# Nanobody mutations at the interface with an adhesin regulator

Target, an adhesin biosynthesis transcription regulatory protein: MNYLVQGNESAARLELLLKLTKIESEDIKAALHDHLVRGFKASHAAHINNVQQQNFVRAYKKLNSIAQIVEQIKELDWAHFKKQI

Starting nanobody (VHH): EVQLVESGGGVVQPGGSLRLSCAASGFTISSYYMYWYRQAAGIERELIARIRPDGKTGYVDSVKGRFTISRDNSENTMYLQMNSLRAEDTGLYYCAKETFDEDRPGAIFIWGQGTLVTVSS

Folding the sequences together gives this model.
Amino acid sequence: MNYLVQGNESAARLELLLKLTKIESEDIKAALHDHLVRGFKASHAAHINNVQQQNFVRAYKKLNSIAQIVEQIKELDWAHFKKQI
Amino acid sequence: EVQLVESGGGVVQPGGSLRLSCAASGFTISSYYMYWYRQAAGIERELIARIRPDGKTGYVDSVKGRFTISRDNSENTMYLQMNSLRAEDTGLYYCAKETFDEDRPGAIFIWGQGTLVTVSS
């Protein structure tokens, strides 16, 4: 499932998600920002940053799995909050 | 106030060259991603080139090898050197600066007025 959608992320949220990864390449991070925040198509974002498409896809999948975990944590936090009311 | 003023457009023959300028005020040009876009009649604006704060540049395939984006930080001005111009390069050329709302998705662009490039015999 895609938790990260083209053009649908804020710069601040993406920065936080990236801190949860070991992605170090500035070009890959710029490509993810181009795709998810600036709304460029994935192929364009990879190309303009001189990132091979396969490397971009691998980085996206890693970041998307982190976003999935974040959503699971949010659901647990919400359930806990409701029990305390 | 942030302003961008493009200049250097004109009429040129195929194979010719032009150098466009984007004079920036109200911000430091080297601190932001800066872009050149172009728009042919009846078509959406298309990205053609970008320069990052660290100086790395990127180009779309249709202009790669023919166009060069650069900047002069002391003049707070960005340039687009266009060589080997073709008829399909005709259009209105814009420079753009991006900005963001912290919690809102997407990027917001601030545009110049555009400068017209016409490539014809």
């Amino acid at each position: 499932m895609n938790y990260l959608v083209q053009g649908n992320e804020s710069a601040a949220r993406l920065e936080l998600l990236l801190k949860l990864t070991k992605i170090e390449s500035e070009d890959i991070k710029a490509a993810l920002h181009d795709h998810l925040v600036r709304g460029f198509k994935a192929s364009h974002a990879a190309h303009i940053n001189n990132v091979q498409q396969q490397n971009f896809v691998r980085a996206y999948k890693k970041l998307n799995s982190i976003a999935q975990i974040v959503e699971q944590i949010k659901e647990l936090d919400w359930a806990h909050f409701k029990k305390q009311i | 106030e942030v302003q961008l003023v493009e200049s250097g457009g004109g009429v040129v023959q195929p194979g010719g060259s032009l150098r466009l300028s984007c004079a920036a005020s109200g911000f430091t040009i080297s601190s932001y991603y800066m872009y050149w876009y172009r728009q042919a009649a009846g078509i959406e604006r298309e990205l053609i080139a970008r320069i990052r704060p660290d100086g790395k540049t990127g180009y779309v395939d249709s202009v790669k090898g023919r166009f060069t984006i650069s900047r002069d930080n002391s003049e707070n001005t960005m340039y687009l050197q266009m060589n080997s111009l073709r008829a399909e390069d005709t259009g209105l050329y814009y420079c753009a600066k991006e900005t963001f709302d912290e919690d809102r998705p997407g990027a917001i662009f601030i545009w110049g007025q555009g400068t017209l490039v016409t490539v014809s015999s």

On the target, the site centres on a helix bearing Asp27, Asp34 and Arg38. Phe40, His47, Ile48 and Asn49 form one flank, and the stretch from Gly7 to Ala12 forms another. All structures and binding changes here are computed from predicted interfaces, not measured. Numbering runs sequentially along each chain, without an antibody scheme, and every mutation is in the nanobody.

## The CDRs along the central helix

The first candidate combines R52A, R104Y and G106F. Arg52 in CDR2 forms a salt bridge with target Asp27, while in CDR3 Arg104 grazes target Ser10 and Gly106 shares a backbone hydrogen bond with target Glu9. The predicted consequence for binding is a loss. The complex is too uncertain to read new contacts from. Removing a charge pair or crowding the backbone could each be responsible.

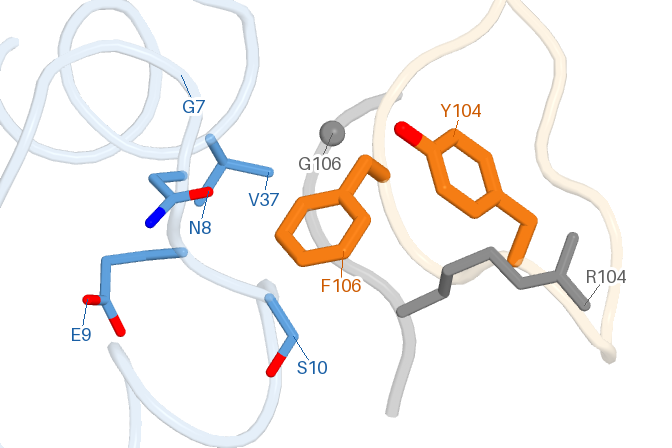
G106F and R104Y near target Gly7 to Ser10 and Val37, with old side chains gray, new ones orange and target residues blue. These views use one predicted model apiece and draw its polar contacts as dashes; a bond that most other predictions lack is treated as absent in the text.

R50L replaces a CDR2 arginine that pairs with target Asp34 and hydrogen-bonds to target Asn49, while lying near the like charge of target Arg38. The mutation is predicted to weaken binding. No reliable pose emerges, but the polar contacts, which leucine cannot make, probably outweigh any repulsion.

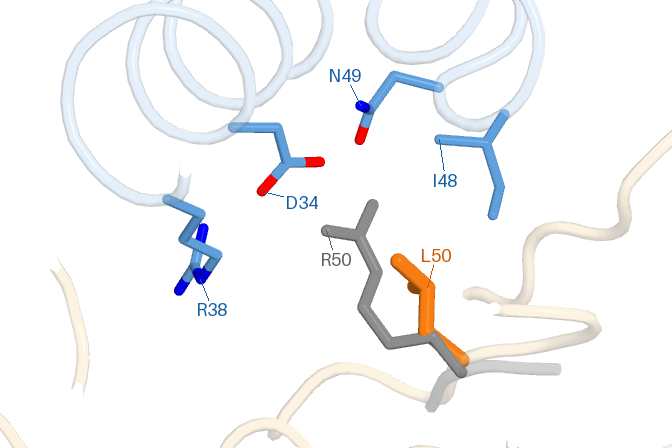
R50L beside target Asp34, Arg38, Ile48 and Asn49.

E98Q alters the CDR3 glutamate that lies against target Arg38 and forms a salt bridge with it. Relative to the best design so far, modelled binding deteriorates. The new contacts are unresolved. Glutamine keeps roughly the same shape, which points to the missing charge as the cause.

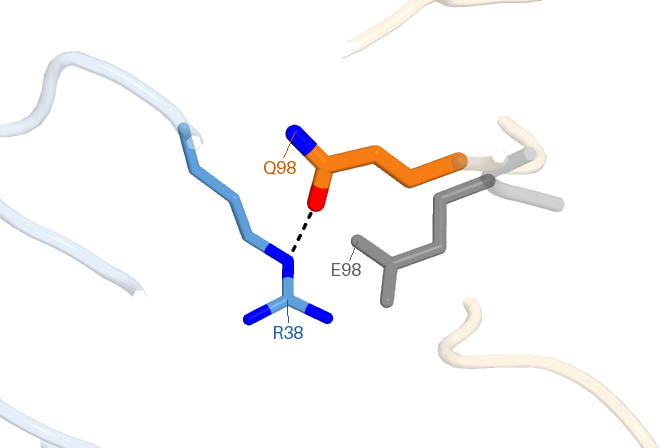
E98Q beside target Arg38.

Next come Y35R, T57I and D103K. Tyr35 in CDR1 hydrogen-bonds to target Arg38, while Thr57 and Asp103 only brush target Ile48 and Ser10, respectively. This candidate is predicted to perform worse than the best design so far. It cannot be placed with confidence. Another positive charge beside Arg38 is a plausible problem, though that mutation is not isolated.

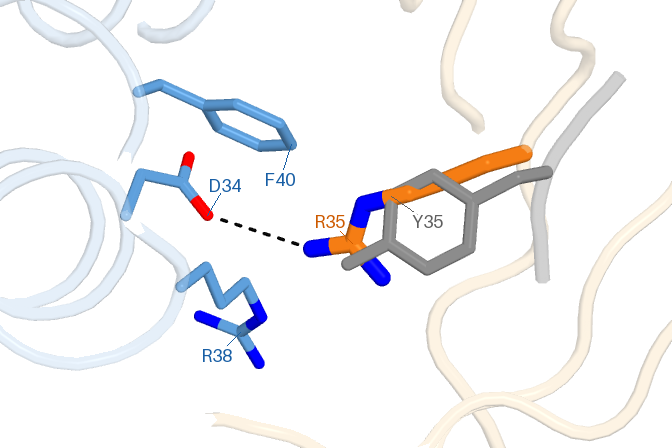
Y35R near target Asp34, Arg38 and Phe40.

R50H puts histidine in place of the arginine that reaches target Asp34 and Asn49. Between this candidate and the best design so far, the better predicted binder is the latter. The pose is uncertain, but histidine is shorter and mostly neutral, so it probably cannot reproduce the salt bridge.

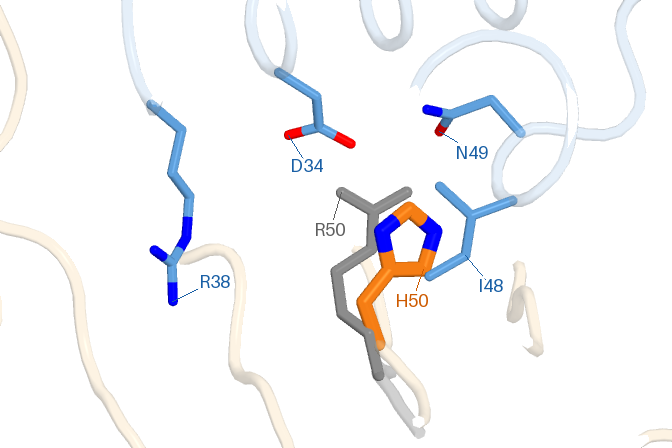
R50H with target Asp34, Arg38, Ile48 and Asn49.

Y33F, R50W and T57L change the CDR1 tyrosine resting on target Arg38, the arginine paired with target Asp34 and the threonine skimming target Ile48. The computed effect on complex formation is a loss. There is no dependable geometry to inspect, although the result fits the other replacements of Arg50, which also remove its charge.

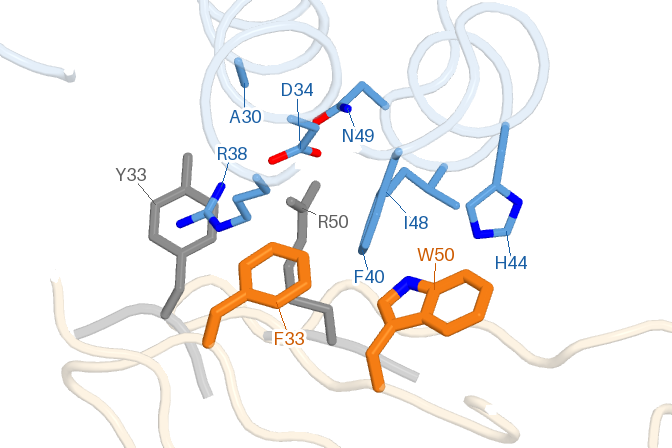
R50W and Y33F among target residues including Asp34, Arg38, Phe40 and Asn49.

## Around target Arg38

E98Y, F100P and D103S all fall in CDR3. Glu98 pairs with target Arg38, Phe100 sits against target Ala11, His33 and Val37, and Asp103 lightly meets target Ser10. Together the mutations are expected to weaken binding. With the pose unresolved, the lost acid and a loop constrained by proline are both possible explanations.

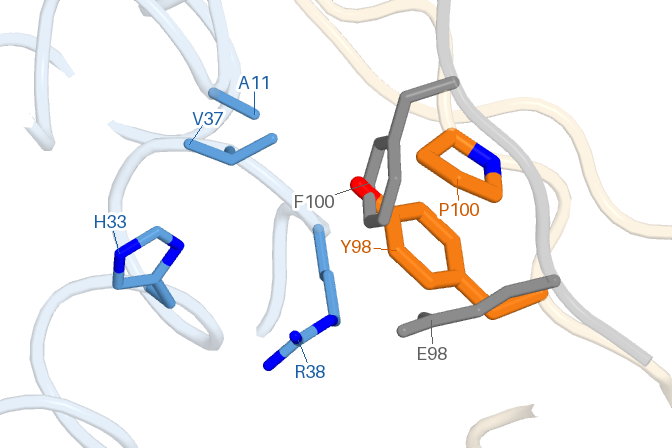
E98Y and F100P near target Ala11, His33, Val37 and Arg38.

Another candidate joins R50L with T57V and G106F. The original residues contact target Asp34 and Asn49, the edge of Ile48, and the Glu9 backbone, respectively. Predicted binding falls relative to the best design so far. No trustworthy arrangement is found. R50L is unfavorable alone, and its companions evidently do not make up for it.

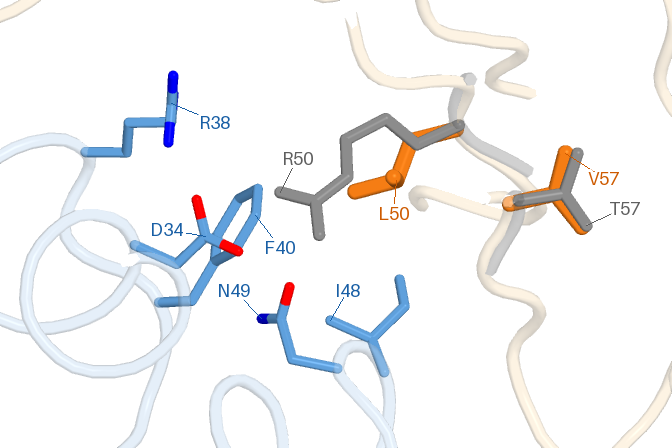
R50L and T57V beside target Asp34, Arg38, Phe40, Ile48 and Asn49.

R52F, E98D and D103L alter the salt-bridge partners of target Asp27 and Arg38, plus a marginal contact with target Ser10. In the model, this candidate performs worse than the best design so far. Its contacts cannot be assigned. Phenylalanine cannot form a salt bridge with Asp27, but this comparison alone does not separate the mutations.

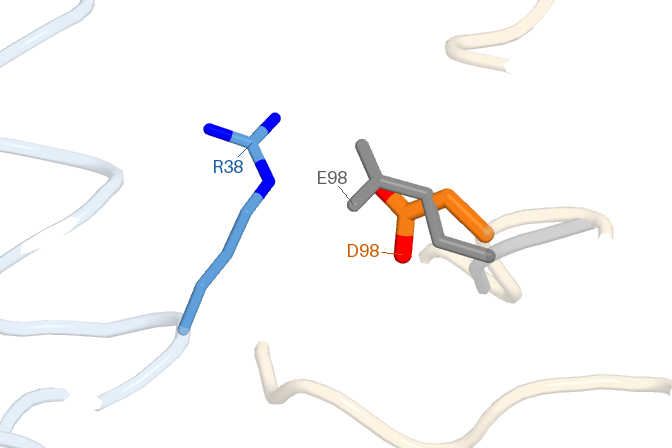
E98D near target Arg38, with the variant overlaid on the earlier design's pose.

E98M swaps the glutamate paired with target Arg38 for a flexible, nonpolar side chain. Of the two designs, the prediction prefers the best so far, which is still the starting sequence. The candidate's placement is unclear, but as with glutamine, length without charge seems insufficient.

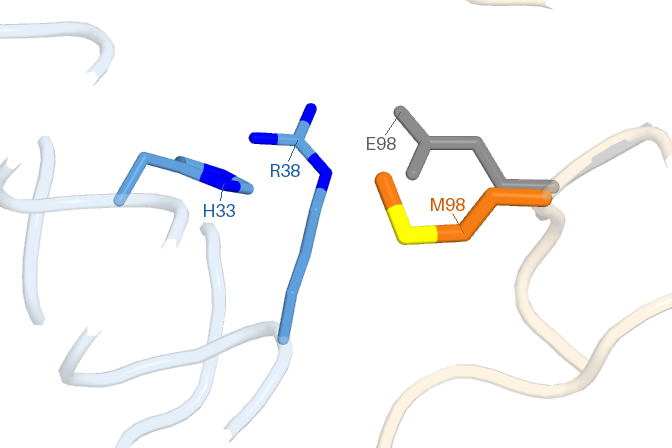
E98M near target His33 and Arg38, superimposed on the earlier design's pose.

E98D, now alone, shortens that same partner of target Arg38 by one methylene. The predicted consequence is a gain, and this becomes the best design so far. Asp98 keeps the salt bridge but no longer lies along the arginine, while nanobody Phe109 gains packing against target Phe40. The shorter acid may let the loop settle differently. The result also suggests that R52F, D103L or their combination with it caused the earlier loss.

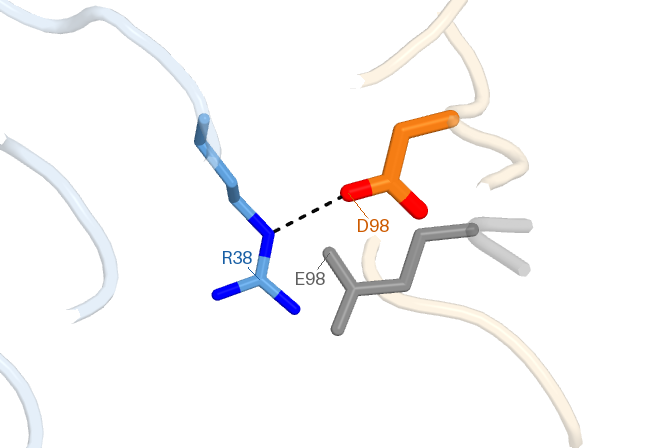
E98D beside target Arg38.

## CDR1 and the flanks of the site

With Asp98 carried forward, Y35N replaces a tyrosine that now both hydrogen-bonds to target Arg38 and leans on target Phe40. The mutation weakens predicted binding. The model settles on no clear complex. Asparagine can form hydrogen bonds, but it probably lacks the reach and surface to serve both partners.

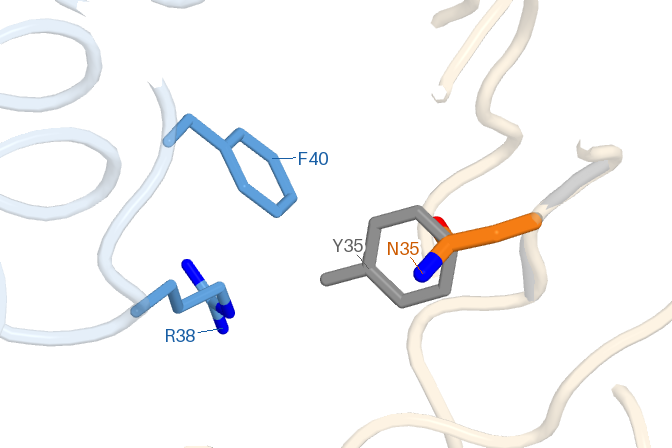
Y35N near target Arg38 and Phe40, overlaid on the earlier design's pose.

P105Q changes the CDR3 proline nestled against target Asn8 and Glu9. Computed binding stays about the same, and the mutation is not kept. Gln105 preserves that packing and adds a hydrogen bond to the Asn8 backbone. The cost of desolvating an amide or loosening the loop may cancel the benefit.

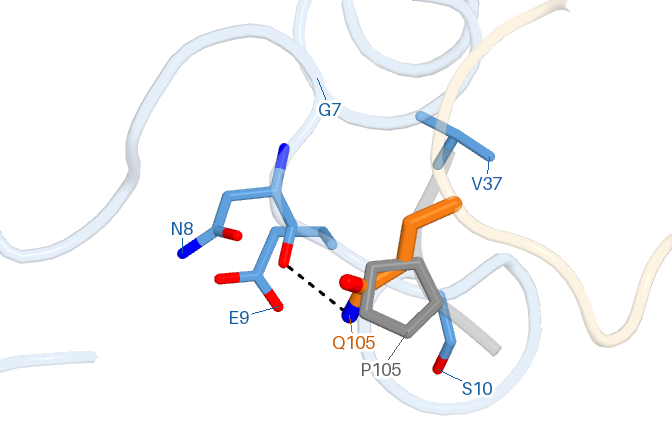
P105Q alongside target Gly7 to Ser10 and Val37.

G58D adds an acidic side chain where a CDR2 glycine just reaches target Ile48. This candidate is predicted to perform far worse than the best design so far. Its binding geometry is undetermined. There may be no room for a side chain here, or the backbone may need glycine's flexibility.

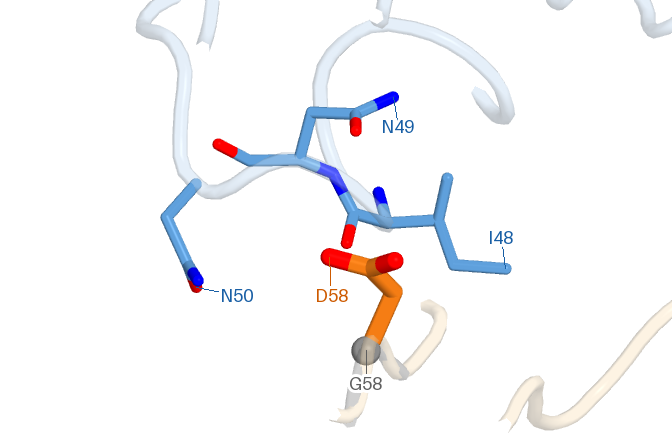
G58D near target Ile48, Asn49 and Asn50, placed on the earlier design's pose.

Y33D, Y35N and D98S change the residues that meet target Arg38 through packing, a hydrogen bond and a salt bridge, respectively. Tyr35 also touches target Phe40. Of the two designs, the best so far is the better predicted binder by a wide margin. No new contacts can be trusted, but the drop exceeds that for Y35N alone, consistent with dismantling more of the surroundings of Arg38.

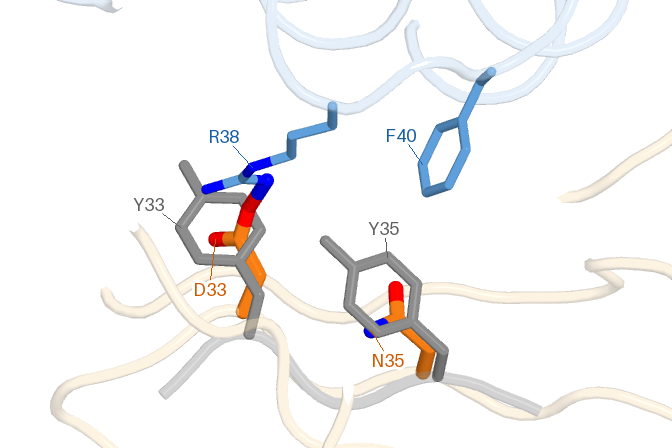
Y33D and Y35N beside target Arg38 and Phe40.

G58S tries a small, neutral residue at the glycine bordering target Ile48. The computed consequence is a large loss. Again the pose is unreliable. Since serine and aspartate both fare so poorly, tight space or backbone geometry is a likelier explanation than charge.

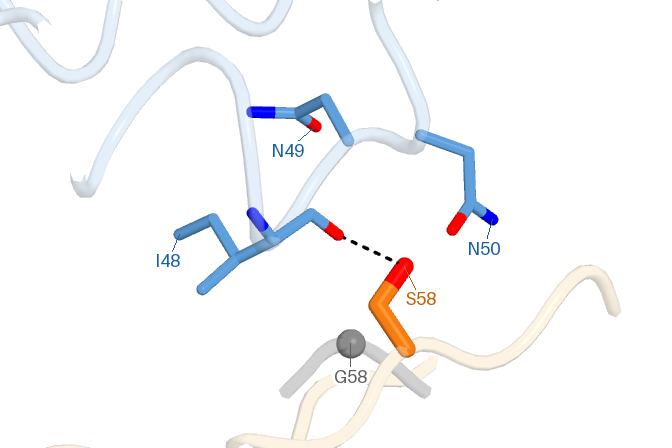
G58S near target Ile48, Asn49 and Asn50.

## The middle of CDR3 and neighbouring loops

F100R replaces a phenylalanine that, in the Asp98 design, makes only glancing contact with target Ala11, His33 and Arg38. It leaves predicted binding essentially unchanged and is not carried forward. Arg100 lies against target Arg38, so added packing may be offset by repulsion between the positive charges.

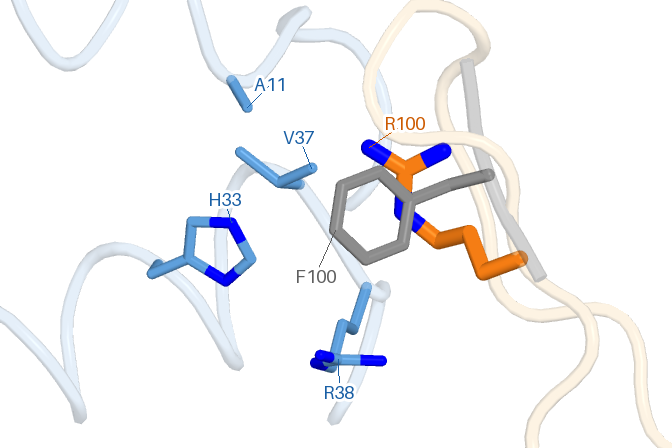
F100R with target Ala11, His33, Val37 and Arg38.

K56R, D98E and E102P come together. Lys56 in CDR2, initially paired with target Asp27, has no persistent partner in the current design, and Asp98 pairs with target Arg38. Glu102 makes backbone hydrogen bonds to target Ala11 and Ala12 but sits near the like-charged target Glu15. Modelled binding improves, making this the best design so far.

Arg56 grazes target Asp27, the restored Glu98 both packs and pairs with target Arg38, and Pro102 holds no stable contact. Relief of repulsion from Glu15 could contribute, but the contacts do not clearly explain the gain, and no single mutation can take the credit.

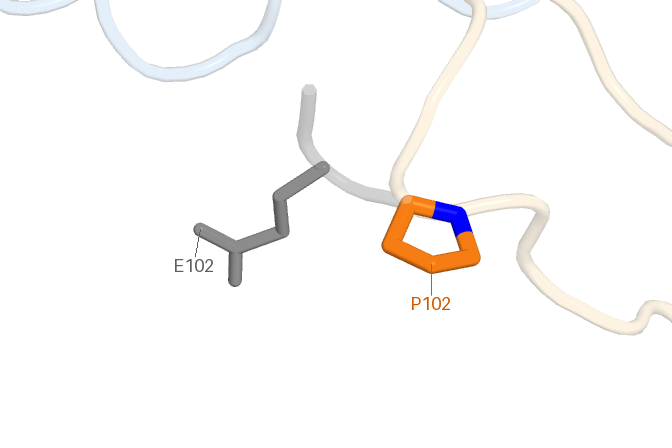
E102P with the old binder overlaid on the new pose and no target residue close enough to draw.

On that background, Y33L, F100L and D103L introduce three leucines. Tyr33 rests on target Arg38, while Phe100 and Asp103 now lack consistent target contacts. This candidate is predicted to perform better than the best design so far, and it is kept. Leu100 presses against Arg38, Leu33 only brushes it, and Leu103 skims target Ser10 and Ala12. Nanobody Arg52 also gains a hydrogen bond to target Asn49. Repacking around Arg38 may be the reason, although the individual contributions are unknown.

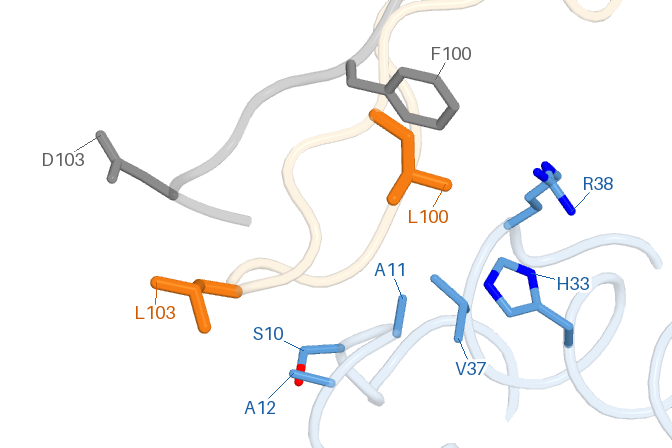
F100L and D103L near target Ser10 to Ala12, His33, Val37 and Arg38.

## The interface as a whole

The best design overall is: EVQLVESGGGVVQPGGSLRLSCAASGFTISSYLMYWYRQAAGIERELIARIRPDGRTGYVDSVKGRFTISRDNSENTMYLQMNSLRAEDTGLYYCAKETLDPLRPGAIFIWGQGTLVTVSS

It carries Y33L, K56R, F100L, E102P and D103L, with position 98 back at glutamate. Its predicted binding is far better than that of the start, and its modelled interface is moderately confident.

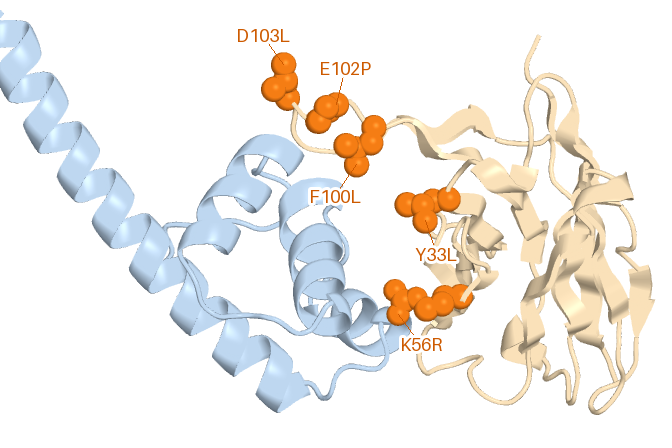
The whole final complex, with the target pale blue, the nanobody pale orange and side chains that differ from the start as orange spheres.

The predictions favor a nanobody that surrounds target Arg38 with an acid at position 98 and a tyrosine at 35, whose ring also meets target Phe40. Either aspartate or glutamate can supply the salt bridge, with aspartate preferred in the only isolated comparison. Leucine at 100 adds packing in the best design, although that position also tolerates arginine.

In CDR2, they favor arginine at 50 to reach target Asp34 and Asn49, and glycine at 58. Nanobody Arg52 and Arg56 supply further polar contacts, with target Asn49 and Asp27 respectively. The framework contributes too, though it is never varied: Leu47 covers target Phe40 and Ile48, Val60 meets target His44, and Asp61 and Lys64 engage target His47.

Further along CDR3, much of the contact is through the backbone. In the final model, Pro102 hydrogen-bonds with target Ala11 and Ala12, and Gly106 with target Val37. Proline and glutamine at 105 appear to serve about equally against target Asn8 and Glu9.

The predictions argue against neutralizing position 98, replacing Arg50 with an uncharged residue, shrinking Tyr35 and, most strongly, adding a side chain at 58. Replacing Arg52 or enlarging Gly106 also looks risky, though that evidence comes only from combined mutations.